Scientist: The target is a HIT domain-containing protein from Lactobacillaceae: MTTSKQTNCPFCDKPANEILLSNYLAVAFNDIHPMAPGHMLIVPRRHCQTLFDATPEEQHAMMDLLSQAKQSLDVQLHPRGYQVFSHVGQIAGQRVDHAHIHLVPVA

The starting design is a 67-residue minibinder: SEEEEKEEKKQLKEFKKVAKENGVDASDSELRTMFKRMKLIAGNISWEEYLEWVKKNPSALEGFMPQ

Computed backbone of the complex, before any changes:
Amino acid sequence: MTTSKQTNCPFCDKPANEILLSNYLAVAFNDIHPMAPGHMLIVPRRHCQTLFDATPEEQHAMMDLLSQAKQSLDVQLHPRGYQVFSHVGQIAGQRVDHAHIHLVPVA
Amino acid sequence: SEEEEKEEKKQLKEFKKVAKENGVDASDSELRTMFKRMKLIAGNISWEEYLEWVKKNPSALEGFMPQ
């Protein structure tokens, strides 16, 4: 168990009113530095560092929520496609040490 | 085509100016890579329209920064 005061994680601390979609093990919200309009993040509720540190159940929950987010963006923005990716490790571009999947609409 | 290449060079020049104005510290080859990735994200909207959005949302550039 981490100490109660040693780590702040912007994804763990995401205010409930900023969460757009959620299920049992995952939440989705807008990226505060979007690459395009509608850029969302899908993250597990538990703080784990990479997608590969998530349990199979967490990964399934994230994929379910990703599908829901895509459906919502289809209706909202009618994009022609999406980029879906996760950066695993700082060298690969990961900037926040909480697992997340990027969902980026392509107009 | 030659016309497409001329337009792309103009667009790249515009992008490099926007990137510099927003403090992006990247080599020429890195800027070209960023530009190509951003063109893919722009999709079917015009480059000019997407670049105007980026100017209003300059933190978007961070998502394209090379690692």

How does it sit on the target?

Colleague: It has no reliably predicted placement. All structures and binding outcomes here are computed by a model, not measured.

Scientist: The first trial changes the binder's second helix with I41V, where the isoleucine has no defined contacts. Is this a better binder than the start?

Colleague: No, they're predicted to be on par. V41 only grazes the target around M35, A36, Q83 and V104 to A107. The start remains the incumbent, the best design so far.

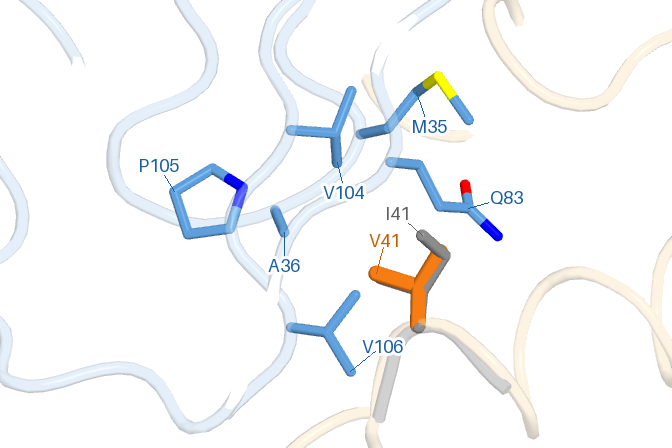
I41V near target M35, A36, Q83 and V104 to V106, with the old side chain gray, the new one orange and target residues blue. Each close-up shows one of several predicted models, with close polar atoms joined by dashes; the text counts only contacts that most of the models share.

Scientist: If we swap in A60S+F64L+P66Y, at fourth-helix positions with no defined contacts, does the binder hold on any differently?

Colleague: Yes, it's predicted to hold on better, and becomes the incumbent. L64 rests against target M35, Y66 against target R95, and S60 brushes target H33 and P34. Leucine plausibly suits the greasy methionine, and an aromatic ring can lie along arginine, but the credit can't be divided.

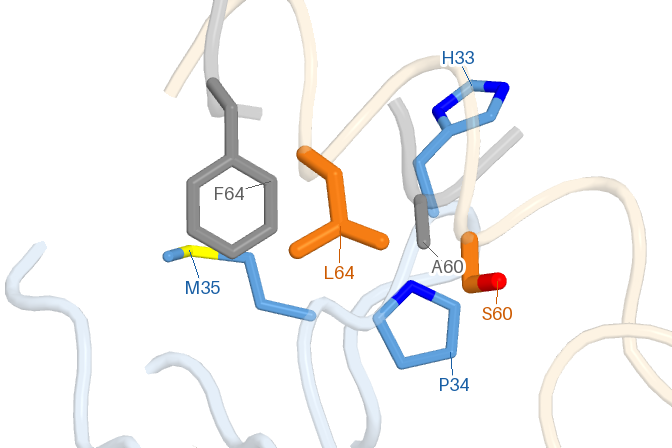
A60S and F64L with target H33, P34 and M35.

Scientist: Binder R37 now lies against target M35, N44 hydrogen-bonds to target R80, and Y50 to the backbone of target M35. Is R37A+N44P+Y50F an upgrade?

Colleague: No, it's a large predicted downgrade, with no dependable pose. Phenylalanine lacks tyrosine's hydroxyl, proline lacks asparagine's side-chain amide, and alanine has little reach. Any of these losses could matter.

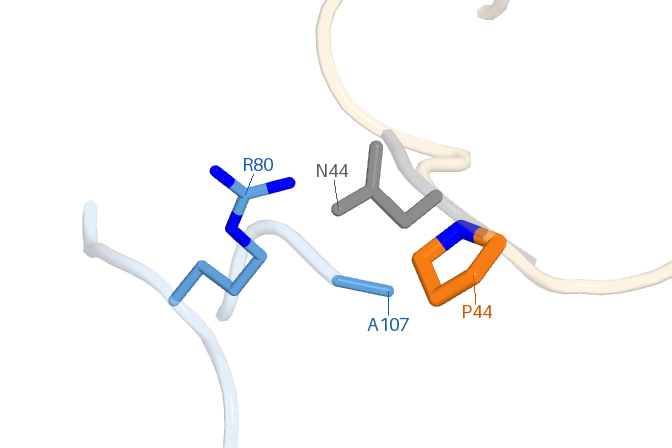
N44P laid onto the earlier design's pose, with target R80 and A107.

Scientist: Binder N44 meets target R80, G63 skims target H33 and M35, and Q67 hydrogen-bonds with target H33, H87 and H102. Is N44I+G63Q+Q67S predicted to strengthen or weaken binding?

Colleague: It's predicted to weaken it greatly, leaving the placement uncertain. Isoleucine's side chain can't hydrogen-bond, serine may be too short for the histidines, and glutamine may crowd position 63, though these effects aren't separated.

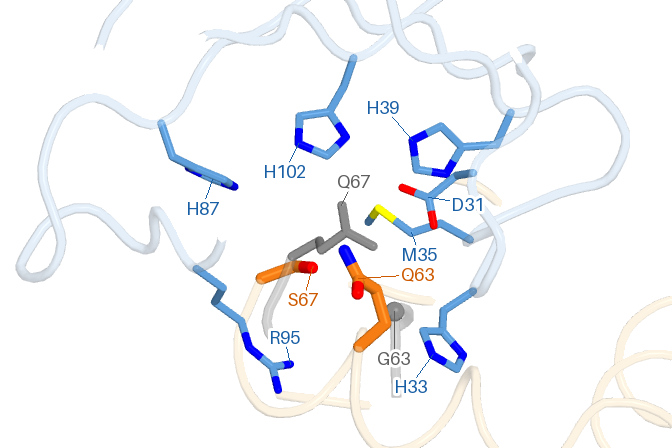
Q67S and G63Q with target H33, M35, H87 and H102.

Scientist: R37F+G63W+Y66E replaces two binder residues beside target M35 and the tyrosine on target R95. Is that a better binder than the incumbent?

Colleague: No, it's modelled as a poorer one, without a settled pose. Glutamate might pair with arginine in principle, but the lost tyrosine or the two new bulky rings may outweigh that.

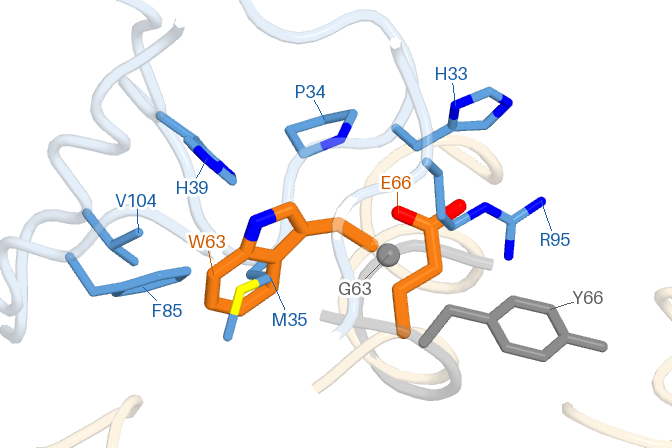
G63W and Y66E laid onto the earlier design's pose, near target H33, M35 and R95.

Scientist: With R37W alone, replacing the arginine against target M35, does the hold change?

Colleague: Yes, the binder is predicted to lose hold, and its placement becomes unclear. Aromatic rings often suit methionine, but this position may need a flexible or positively charged side chain.

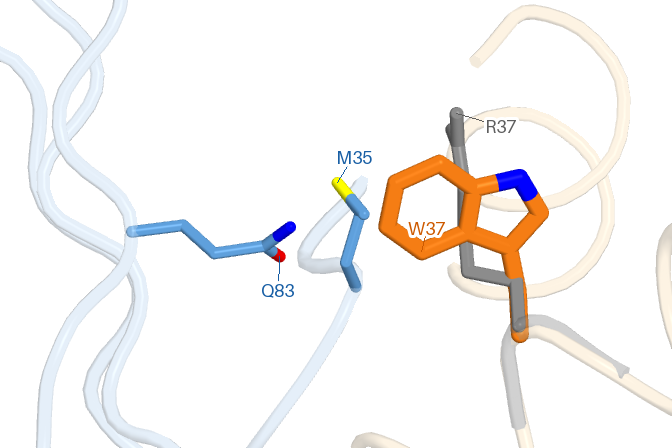
R37W with target M35 and Q83.

Scientist: Binder L64 also leans on target M35. Is L64G an upgrade?

Colleague: No, it's a steep computed downgrade, and no clear pose remains. Glycine removes the nonpolar side chain and tends to loosen helices, so both packing and local shape probably suffer.

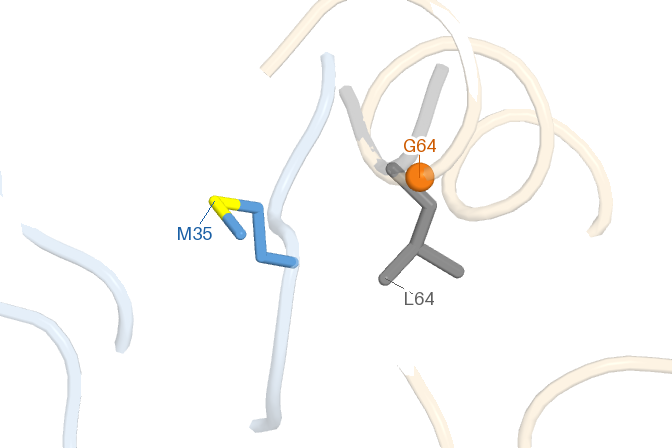
L64G with target M35.

Scientist: Binder Y50 bonds to the backbone of target M35, S60 grazes target H33 and P34, and Y66 meets target R95. Should Y50R+S60K+Y66K strengthen or weaken binding?

Colleague: It's predicted to weaken it sharply, with no trustworthy placement. Two contacting tyrosines go and three positive charges arrive. Repulsion between K66 and target R95 is one possible cause.

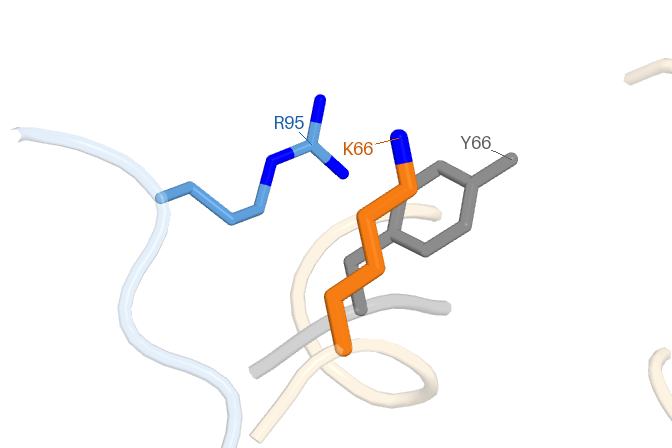
Y66K laid onto the earlier design's pose, with target R95.

Scientist: I45T+S60G+Y66T alters those same positions 60 and 66, plus a loop isoleucine resting on target A107. Is it a better binder?

Colleague: No, it's expected to be poorer, and its pose is unresolved. Both threonines offer less packing surface, and glycine may soften the helix, but no single change can be blamed.

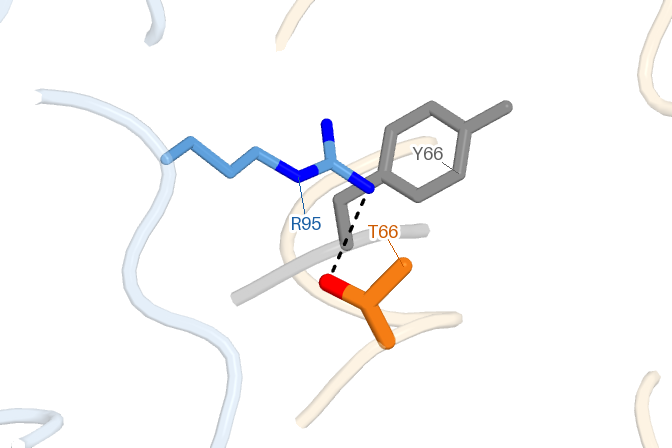
Y66T with target R95.

Scientist: If L64A replaces the leucine against target M35, does the binder hold on differently?

Colleague: Yes, it loses hold in the prediction, though less than with glycine, and again lacks a firm pose. Alanine favors helices, so the loss suggests that leucine's nonpolar bulk itself matters.

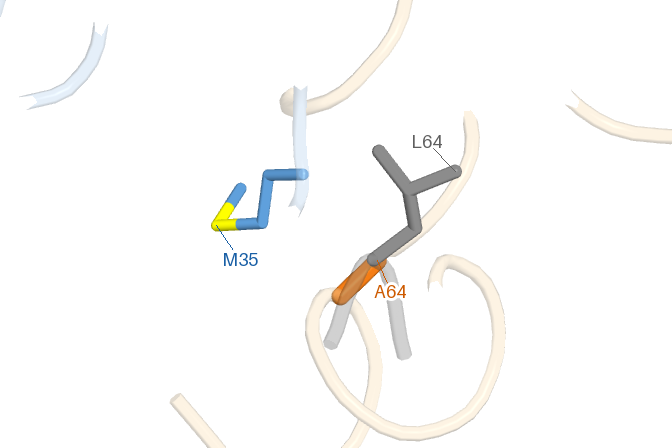
L64A with target M35.

Scientist: Binder A42, in the second helix, only just reaches target A107. Is A42M an upgrade?

Colleague: No, it's a major predicted downgrade, with no reliable placement. That faint contact doesn't explain it; perhaps methionine disturbs the binder's own packing.

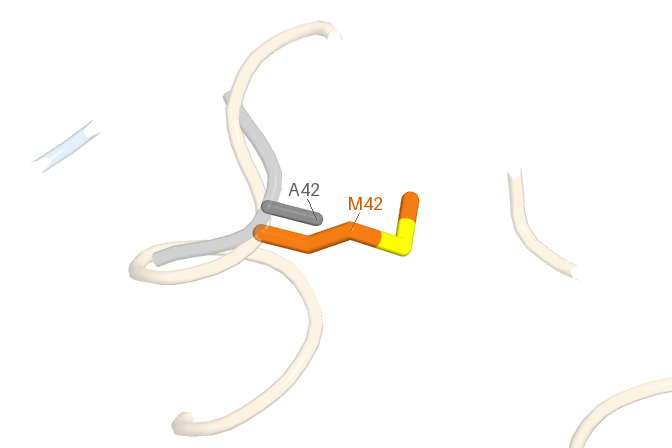
A42M, with no target residue close enough to be drawn.

Scientist: The binder's terminal Q67 hydrogen-bonds to target H102 and the backbone of target H33, while its own backbone bonds to target H87. Does Q67N strengthen or weaken binding?

Colleague: It's predicted to strengthen it, making a new incumbent. N67 nestles against target M35 and F85 and hydrogen-bonds to target H87. The same amide on a shorter stem apparently fits better, despite giving up the other bonds.

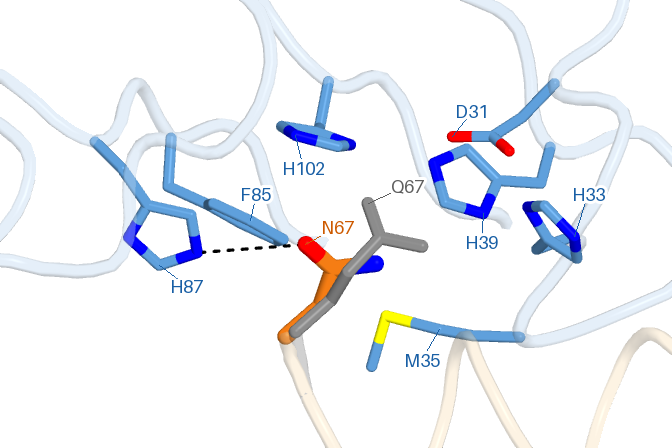
Q67N with target H33, M35, F85, H87 and H102.

Scientist: In this incumbent, R37 has no consistent contact with the target. Is the R37K version a better binder?

Colleague: Yes, it's modelled as far better, and is carried forward. K37 only brushes target M35, and binder N44 loses its hydrogen bond to target R80. Lysine keeps the charge with a smaller tip, but the contacts don't explain so large a gain.

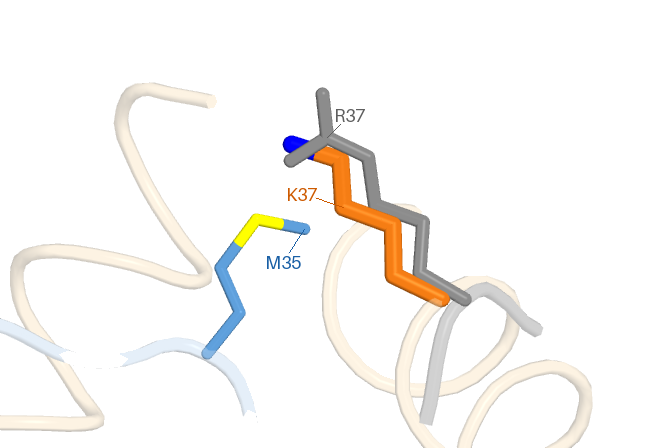
R37K with target M35.

Scientist: Binder K36 and S46 make no lasting target contact, while L40 skims target Q83 and V106. Does K36R+L40I+S46K alter the hold?

Colleague: Yes, it's predicted to hold on better, so all three changes stay. R36 and I40 behave like their predecessors, while K46, in a loop, settles against target A107. Binder K37 now packs against target M35, and Y50 against target A36. A generally snugger fit may be responsible.

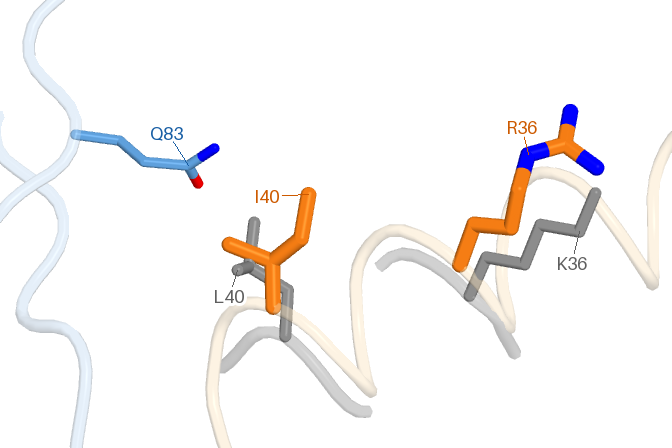
L40I and K36R with target Q83.

Scientist: Binder G63 lightly touches target H33 and M35. Is G63N an upgrade?

Colleague: No, it's a large predicted downgrade. N63 hydrogen-bonds to target D31 and the backbone of target H33, and binder S59 gains a bond to that histidine. However, S59 loses its bond to target I32, K37 its packing against target M35, and Y50 its packing against target P37. A side chain here seems to shift the wider interface, consistent with the glutamine and tryptophan variants also faring worse.

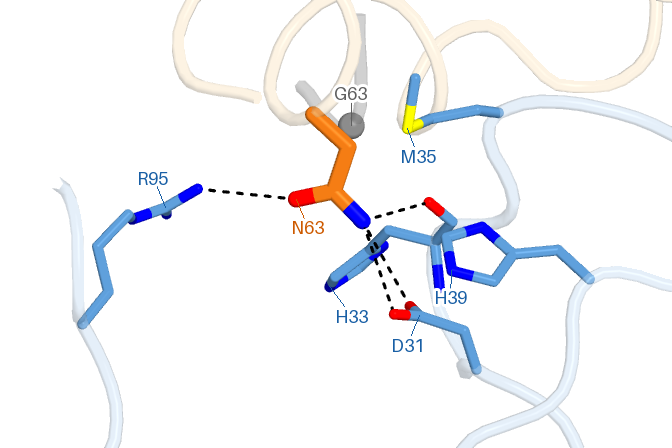
G63N with target D31, H33 and M35.

Scientist: Binder I40 grazes target Q83 and V106, Y66 lies along target R95, and N67 sits against target M35 and F85 while bonding to target H87. Does I40Q+Y66W+N67S strengthen or weaken binding?

Colleague: It's predicted to weaken it severely, and the placement becomes doubtful. Serine may not reach asparagine's partners, tryptophan may be too bulky, and glutamine puts a polar group in place of a nonpolar one. Their separate effects are unknown.

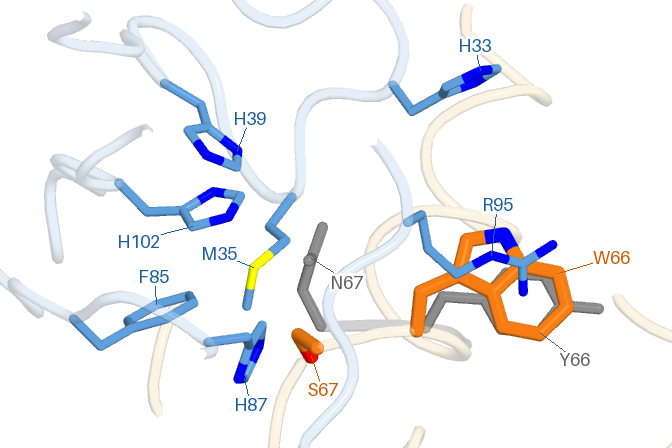
N67S and Y66W with target M35, F85, H87 and R95.

Scientist: Binder S59 hydrogen-bonds to the backbone of target I32 and lies against target H33, bonding to it through its own backbone. Is the S59N version a better binder?

Colleague: No, they're computed to be on par, and the incumbent keeps serine. N59 loses the backbone bond to target H33 but retains the other contacts, so either small polar residue appears to serve.

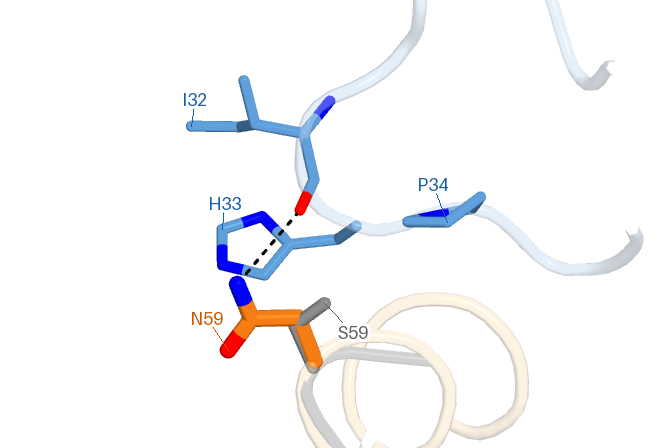
S59N with target I32, H33 and P34.

Scientist: Binder I41 now rests against target M35 and A36 and shares a backbone-to-backbone hydrogen bond with target A107. If we swap I41V into this incumbent, does it hold on differently?

Colleague: Yes, it's predicted to lose much of its hold. V41 keeps the backbone bond and meets target A36 and V104, but no longer packs against target M35. Isoleucine's extra carbon probably supplies that reach. The same change was neutral in the starting design, perhaps because there was no settled interface to disturb.

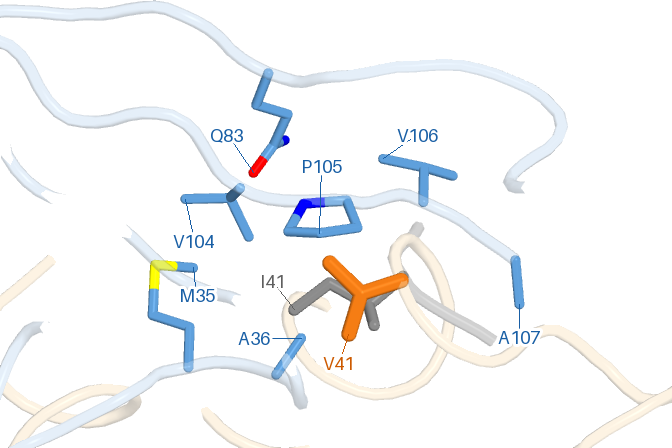
I41V with target M35, A36, V104 and A107.

Scientist: Which design is best overall?

Colleague: The one carrying K36R+R37K+L40I+S46K+A60S+F64L+P66Y+Q67N. It's predicted to bind far better than the start, with a confidently modelled interface. Its sequence is: SEEEEKEEKKQLKEFKKVAKENGVDASDSELRTMFRKMKIIAGNIKWEEYLEWVKKNPSSLEGLMYN

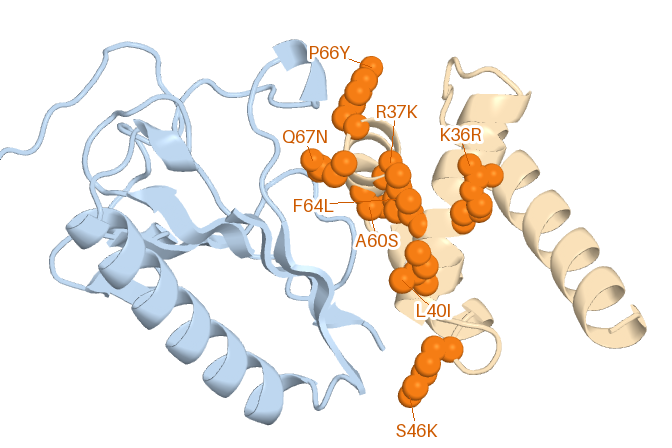
The whole final complex, with the target pale blue, the binder pale orange and side chains that differ from the start as orange spheres.

Scientist: So what does this target want from a binder?

Colleague: The predictions favor surrounding target M35 with nonpolar surface, supplied by binder I41, L64, W53 and the flexible K37. The rings of binder Y50 and W53 cover target A36 and P37, and Y50 also hydrogen-bonds to the backbone of target M35.

Around that core, they favor a small polar residue at binder position 59 for target I32 and H33, and asparagine at 67 for target F85 and H87. Target R95 takes the ring of binder Y66 and a salt bridge from binder E62, though E62, like W53, is never varied. Target A107 meets binder K46 and the backbone of binder I41.

They disfavor shrinking binder I41 or L64, enlarging A42 or G63, and putting tryptophan at 37. Replacing Y50 or Y66 also looks risky, though those changes always come with others. New hydrogen bonds are no guarantee of better predicted binding when the packing around target M35 is lost.